# Mutational analysis of a minibinder against Protein C10

The target is Protein C10 from Euthyneura.

Target sequence: MMALGKSQFSLADCKVALREILDTYNVPENAARLEEARIASGNDMLKSMQNFFPLATQMQMQVIQRFGFLPDGEGLVQFTKAVRSYEEQDQDVRQLNDQLRSILIPSVNVPYPVSPTVNQNGVS

Starting binder sequence: SNNMTPPERRRFMKGARKIFIGLLKDEAEELRRVGGVNRSLRESITILERQLREVQAAVAADQ

All structures and binding outcomes described here are computational predictions, and none has been measured.

## Round 1. Gly22Asp and Ser40Gln

Introducing Gly22Asp and Ser40Gln into the starting binder, the first template, decreases predicted affinity. Neither Gly22 in binder helix 1 nor Ser40 in helix 2 has a steady target contact, and the mutant cannot be placed reliably, so contacts do not explain the loss. Both mutations are discarded.

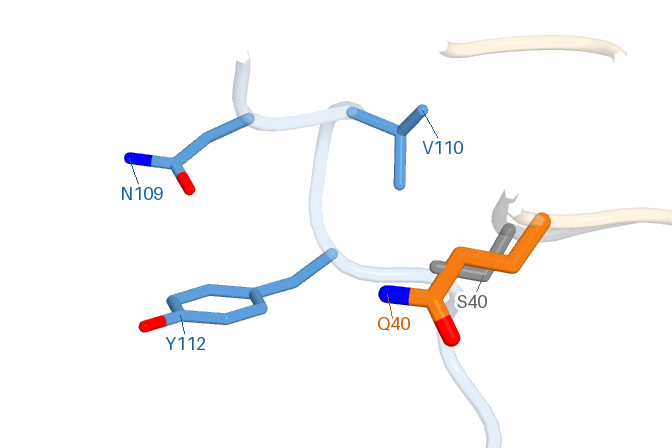
Binder mutation Ser40Gln, with the old side chain in gray, the new one in orange, and target Asn109, Val110 and Tyr112 in blue. Each close-up shows one of several predicted models, with close polar atoms joined by dashes; the text counts only contacts that most of the models share.

## Round 2. Ser44Lys

Ser44Lys is predicted to be neutral and is not retained. In helix 2, the serine hydrogen-bonds to target Asn109, whereas the longer lysine lies against Val108 and Val110 of the same target loop. The new packing may roughly offset the lost hydrogen bond.

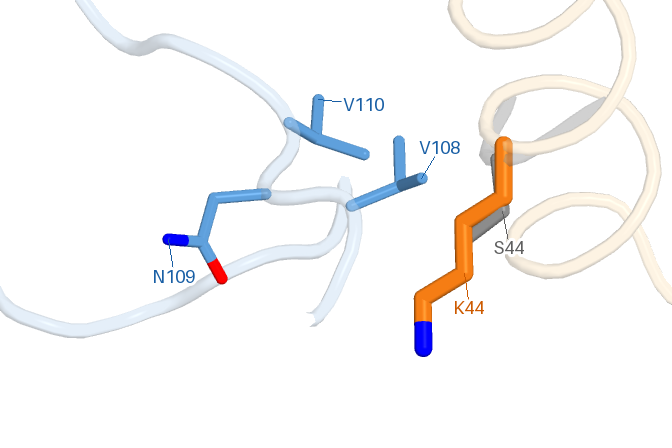
Ser44Lys with target Val108, Asn109 and Val110.

## Round 3. Val55Ala

The Val55Ala mutant ranks lower than the template. Binder Val55, in helix 2, rests against target Met45, Leu46 and Met49, while the mutant has no dependable binding orientation. Alanine probably covers too little of this hydrophobic patch, and valine stays.

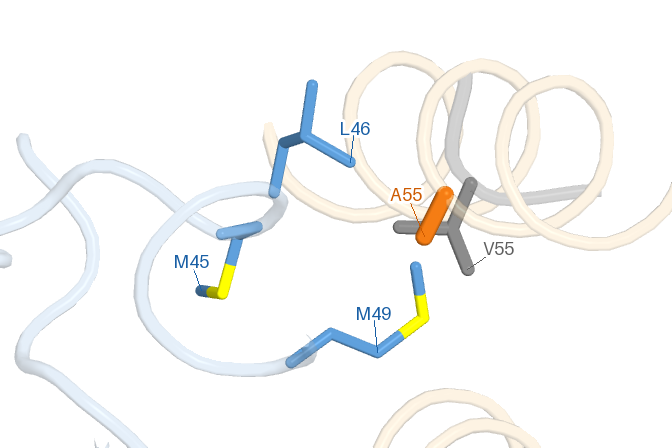
Val55Ala with target Met45, Leu46 and Met49.

## Round 4. Phe20Met and Glu54Asp

Together, Phe20Met and Glu54Asp are predicted to be deleterious and are dropped. Binder Phe20 projects from helix 1 toward target Met45, Ser48, Met49, Phe53 and Ile105, whereas Glu54 in helix 2 only grazes target Leu46. The mutant's placement is uncertain. Loss of the aromatic ring is the likelier cause, although this round does not separate the two mutations.

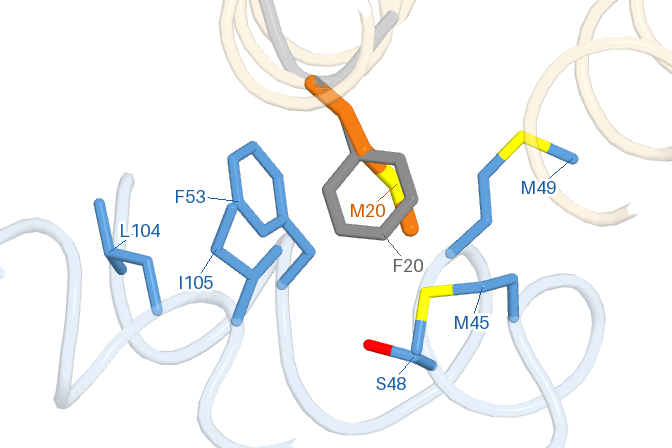
Phe20Met among target Met45, Ser48, Met49, Phe53 and Ile105.

## Round 5. Glu43Gln

Glu43Gln leaves predicted affinity about the same. The glutamate in binder helix 2 has no consistent partner on the target, and glutamine only brushes target Val110. The negative charge seems to matter little at this peripheral site, and the template is unchanged.

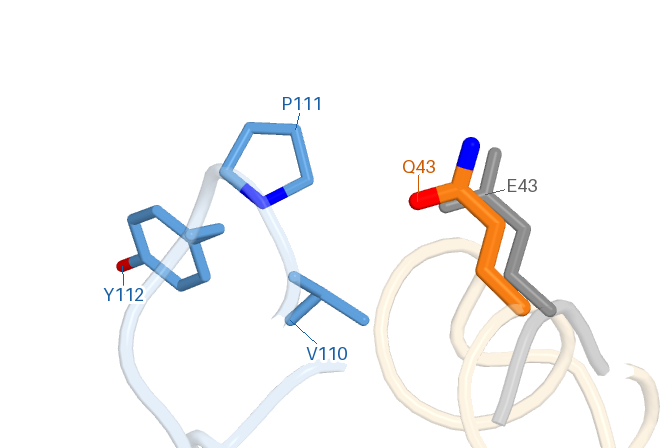
Glu43Gln with target Val110, Pro111 and Tyr112.

## Round 6. Phe12Arg, Glu27Lys and Ser40Asn

A design carrying Phe12Arg, Glu27Lys and Ser40Asn is expected to be a weaker binder and is set aside. In binder helix 1, Phe12 contacts target Pro54, Thr57, Gln58, Met61 and Leu76, and Glu27 leans on target Ile105; binder Ser40 has no steady contact. No reliable complex emerges for the mutant. A charge in the largely nonpolar Phe12 site is a plausible cause, though the other mutations may contribute.

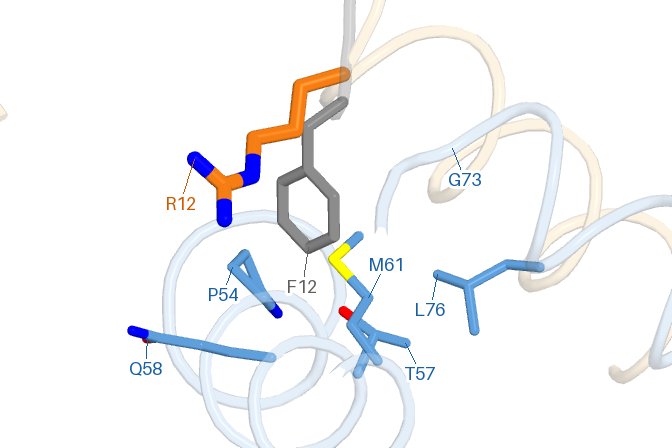
Phe12Arg among target Pro54, Thr57, Gln58, Met61 and Leu76.

## Round 7. Gly15Tyr, Asp26Asn and Glu43Thr

With Gly15Tyr, Asp26Asn and Glu43Thr, predicted affinity increases, and this design becomes the template. In helix 1, Gly15 scarcely reaches target Gly73 and Val77, whereas tyrosine packs against both and against target Glu74. Asp26Asn reduces a salt bridge with target Arg84 to a glancing contact, and binder Thr43 just reaches target Val110. The added aromatic surface could outweigh the lost ion pair, but no single mutation can be credited.

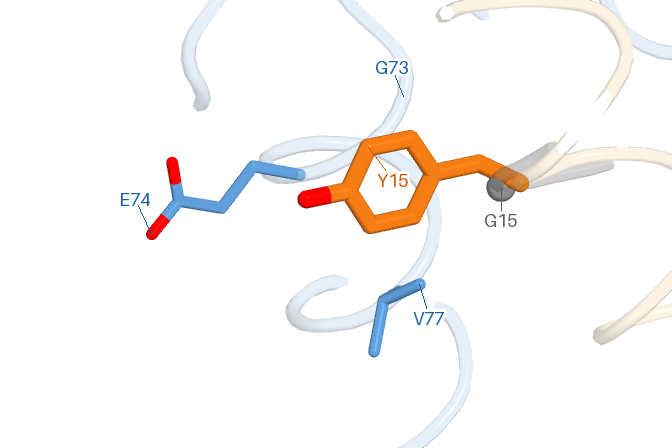
Gly15Tyr with target Gly73, Glu74 and Val77.

## Round 8. Tyr15Gly, Gly36Glu and Val59Ile

The combination of Tyr15Gly, Gly36Glu and Val59Ile ranks far lower and is not kept. It removes the ring lying on target Gly73, Glu74 and Val77, replaces a binder loop glycine with no steady target contact, and enlarges a helix 2 residue touching target Met49. The mutant's orientation is unresolved. Lost packing, loop strain and crowding are all possible, and cannot be told apart here.

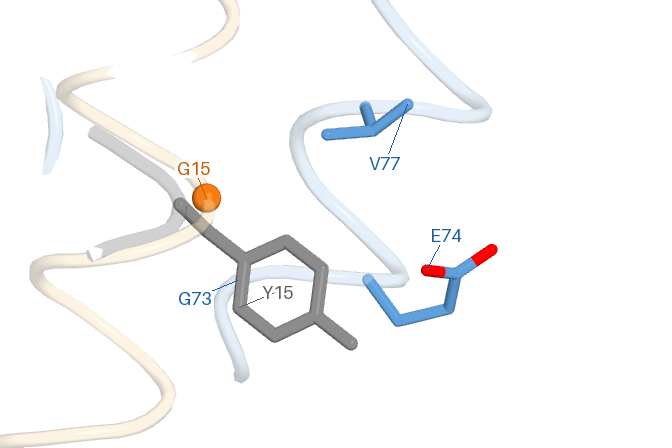
Tyr15Gly with target Gly73, Glu74 and Val77.

## Round 9. Ser44Lys

On the current template, Ser44Lys makes no appreciable difference to the ranking, so serine remains. Here the serine only skims target Asn109 and Val110, while lysine packs against target Val108. As in round 2, reaching this loop with a longer side chain brings no predicted advantage.

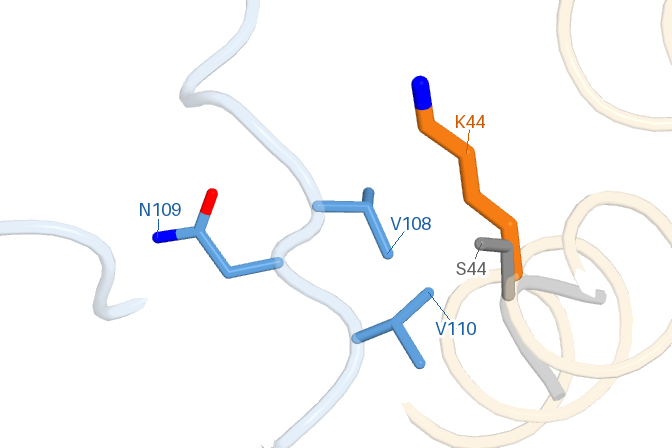
Ser44Lys beside target Val108, Asn109 and Val110.

## Round 10. Leu23Pro

Leu23Pro is predicted to be strongly deleterious and is rejected. Binder Leu23 sits against target Phe53 and Ile105, and the proline variant cannot be positioned with confidence. Proline lacks the amide hydrogen needed for helical hydrogen bonding, so it probably distorts helix 1 as well as removing hydrophobic contact.

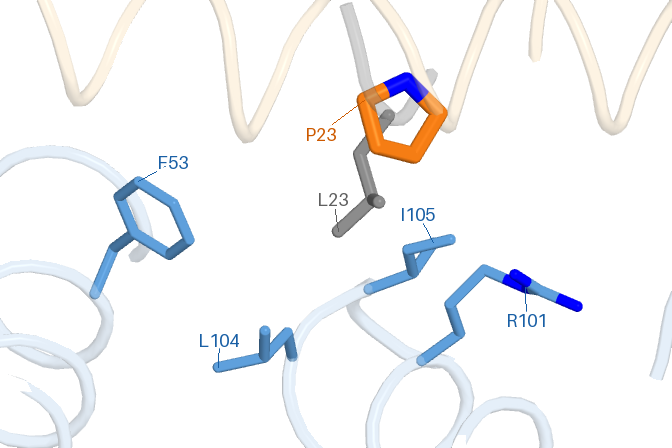
Leu23Pro with target Phe53, Arg101, Leu104 and Ile105.

## Round 11. Phe12Tyr

Phe12Tyr ranks about level with the template and is not adopted. Tyrosine preserves packing with target Pro54, Gln58, Met61 and Leu76, and forms hydrogen bonds to target Thr57 and the backbone of Pro54 and Gln58. Nearby, binder Ala16 switches from target Phe53 to Pro54. The new bonds may only repay the cost of removing water from the hydroxyl.

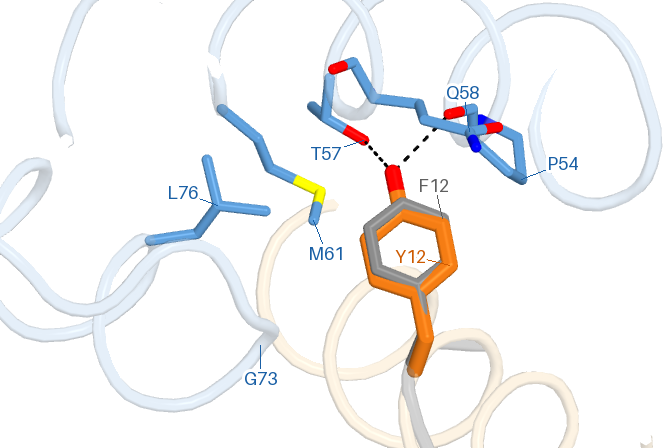
Phe12Tyr among target Pro54, Thr57, Gln58, Met61 and Leu76.

## Round 12. Phe20Ser and Asn26His

Predicted affinity decreases sharply with Phe20Ser and Asn26His, and the template stands. Binder Phe20 engages target Met45, Ser48, Met49 and Phe53, while binder Asn26 hardly meets target Arg84. The mutant has no well-defined binding mode. A small polar serine would leave the hydrophobic site unfilled, although an effect of the histidine cannot be excluded.

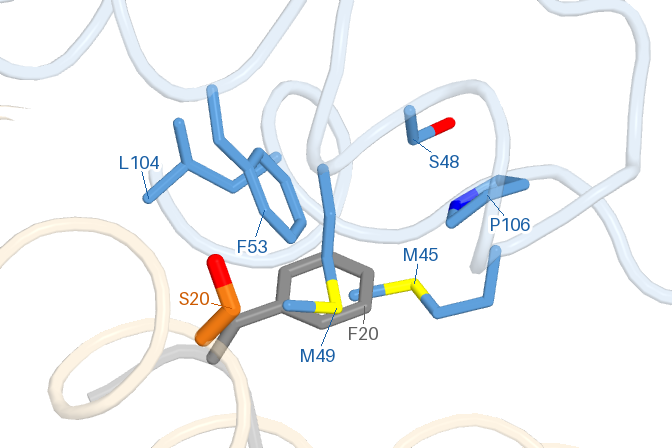
Phe20Ser with target Met45, Ser48, Met49 and Phe53.

## Round 13. Met4Tyr

Met4Tyr is expected to give a weaker binder, so methionine is kept. From the binder's N-terminal loop, Met4 contacts target Gln58 and Met61. Tyrosine retains only Met61, and binder Phe20 also loses target Ser48. A flexible chain may follow this surface more closely than a rigid ring can.

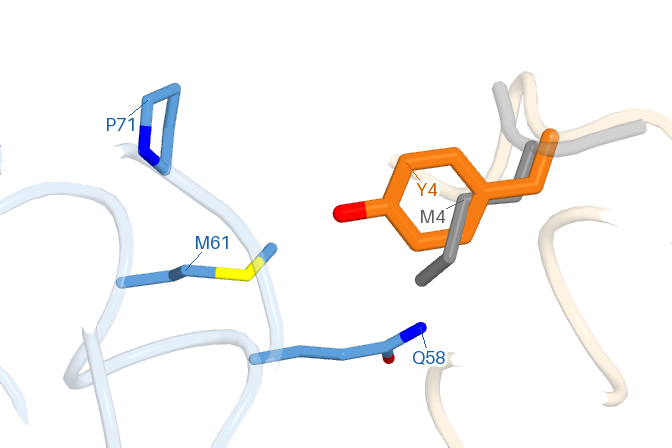
Met4Tyr with target Gln58, Met61 and Pro71.

## Round 14. Phe20Tyr and Asn26Tyr

Pairing Phe20Tyr with Asn26Tyr gives a design that ranks far lower and is discarded. In the template, Phe20 lies among target Met45, Ser48, Met49 and Phe53, and Asn26 grazes target Arg84; the mutant's contacts cannot be assigned reliably. The mostly nonpolar site may not accommodate a hydroxyl, but added bulk at position 26 could also be responsible.

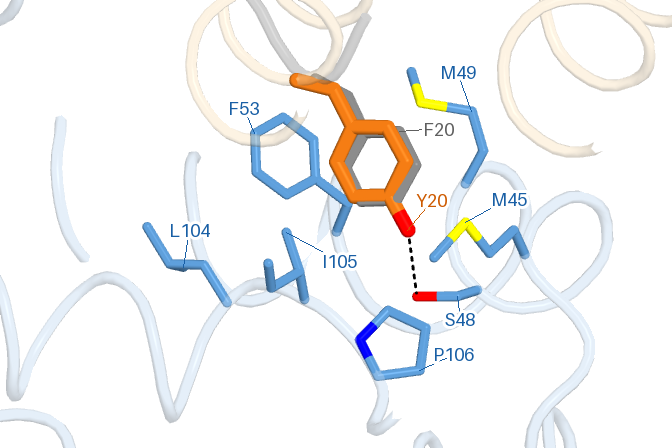
Phe20Tyr with target Met45, Ser48, Met49 and Phe53.

## Round 15. Phe20Met

Phe20Met alone causes a large decrease in predicted affinity and is not carried forward. Without the ring against target Met45, Ser48, Met49 and Phe53, the binder finds no convincing placement. Because methionine is also hydrophobic, this single mutation suggests that the site favors the flat, rigid shape of phenylalanine, which suits neighboring aromatic and sulfur-containing side chains.

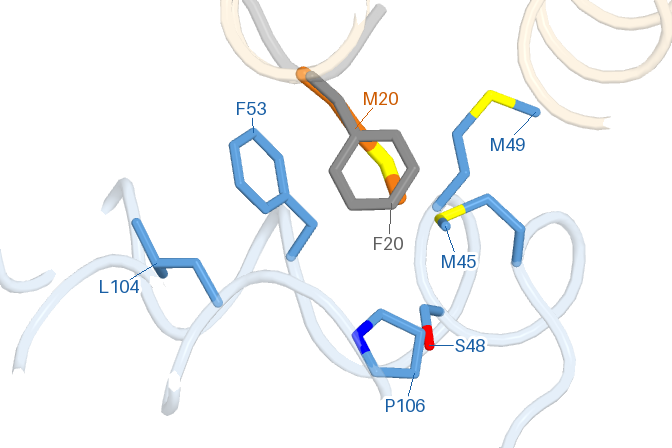
Phe20Met with target Met45, Ser48, Met49 and Phe53.

## Round 16. Arg17Asn

Arg17Asn is predicted to be beneficial and enters the template. Both side chains at this helix 1 position touch target Met49, but the binder shifts on the target. In helix 2, Ser44 gains target Met45, and Leu48 gains target Leu46 and Met49. Meanwhile, binder Phe12, Tyr15 and Phe20 lose target Leu76, Val77 and Ser48, respectively. The shorter, uncharged residue may allow helix 2 to settle differently on the hydrophobic patch around target Met49.

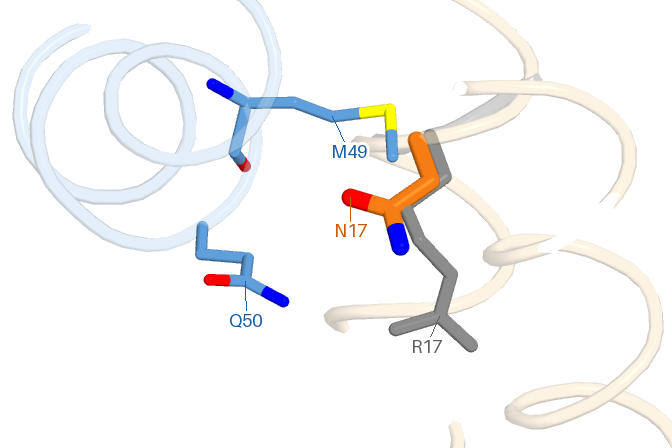
Arg17Asn with target Met49 and Gln50.

## Round 17. Met13Val, Asn26Trp and Val34Asp

Met13Val, Asn26Trp and Val34Asp, all in helix 1, together lower predicted affinity and are dropped. Valine loses the contacts that binder Met13 makes with target Gln50 and Pro54. Tryptophan packs against target Arg94 and Arg101, replacing a faint contact with Arg84, and position 34 has no steady partner before or after. The binder shifts, bringing its Leu23 against target Arg101 and its Glu30 into a salt bridge with target Arg94. These gains apparently fail to offset the costs, which may include the lost methionine packing.

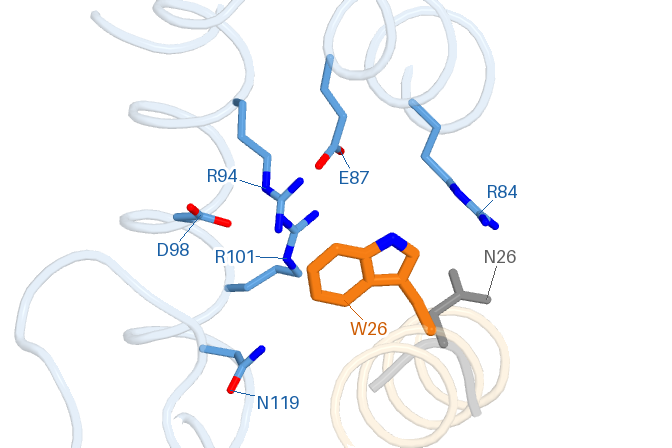
Asn26Trp with target Arg84, Arg94 and Arg101.

## Round 18. Phe20Met

In the template containing Asn17, Phe20Met ranks lower, and phenylalanine is retained. This time methionine keeps the ring's contacts with target Met45, Met49 and Phe53 and adds Ile105. Binder Tyr15 gains target Val77, and binder Leu23 gains target Arg101 and Ile105. However, binder Phe12 loses target Thr57 and Gln58, and binder Asn17 loses target Met49. Methionine can thus occupy the site, but perhaps seats helix 1 less well.

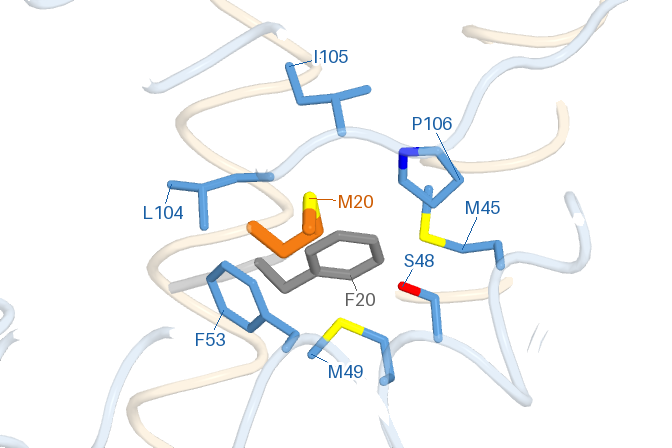
Phe20Met among target Met45, Met49, Phe53 and Ile105.

## Round 19. Tyr15Gly and Asn26Asp

With Tyr15Gly and Asn26Asp, the design is expected to be a stronger binder and becomes the template. Tyr15, by now packed only against target Gly73, gives way to a glycine that grazes target Gly73 and Val77. Aspartate restores the salt bridge to target Arg84, while binder Phe20 and Leu23 regain target Ser48 and Ile105, respectively. Both mutations reverse changes from round 7. The ion pair may be worth more than the ring in the shifted complex, although neither mutation is tested alone.

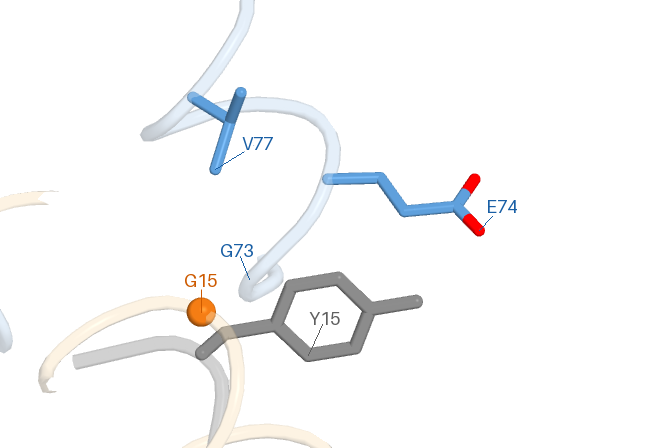
Tyr15Gly beside target Gly73, Glu74 and Val77.

## Final design and target preferences

The round 19 design is the best overall, ranking far higher than the starting binder with a confidently predicted interface. It differs from the start only by Arg17Asn and Glu43Thr, and only Arg17Asn shows a predicted benefit in a round of its own; Glu43Thr is never isolated.

Final binder sequence: SNNMTPPERRRFMKGANKIFIGLLKDEAEELRRVGGVNRSLRTSITILERQLREVQAAVAADQ

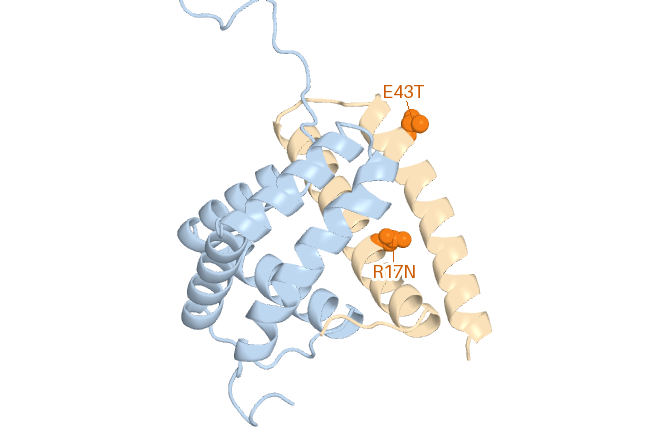
The final complex, with the target in pale blue, the binder in pale orange, and the side chains changed by Arg17Asn and Glu43Thr as orange spheres.

The predictions favor a hydrophobic face on binder helix 1, with Ala16, Ile19, Phe20 and Leu23 gathered around target Phe53. Position 20 has the clearest preference, for phenylalanine: every design replacing it ranks lower, including those with methionine as the only change. Position 12 accepts either phenylalanine or tyrosine against target Pro54, Gln58, Met61 and Leu76. Methionine is preferred to tyrosine at position 4 and may also be useful at position 13.

Around target Met45, Leu46 and Met49, the predictions favor asparagine over arginine at binder position 17, along with packing from helix 2. Val55 contributes that packing in the starting complex, and Ser44, Leu48 and Gln51 supply it in the final one. An aspartate at binder position 26 complements target Arg84, although its support comes only from combined mutations.

The changes to avoid are proline within helix 1, loss of the Phe20 ring, shrinking a hydrophobic side chain that covers the target's methionines and, probably, a charge at position 12. Extra contacts alone are a poor guide, since neither lysine packing at position 44 nor tyrosine hydrogen bonds at position 12 increase predicted affinity.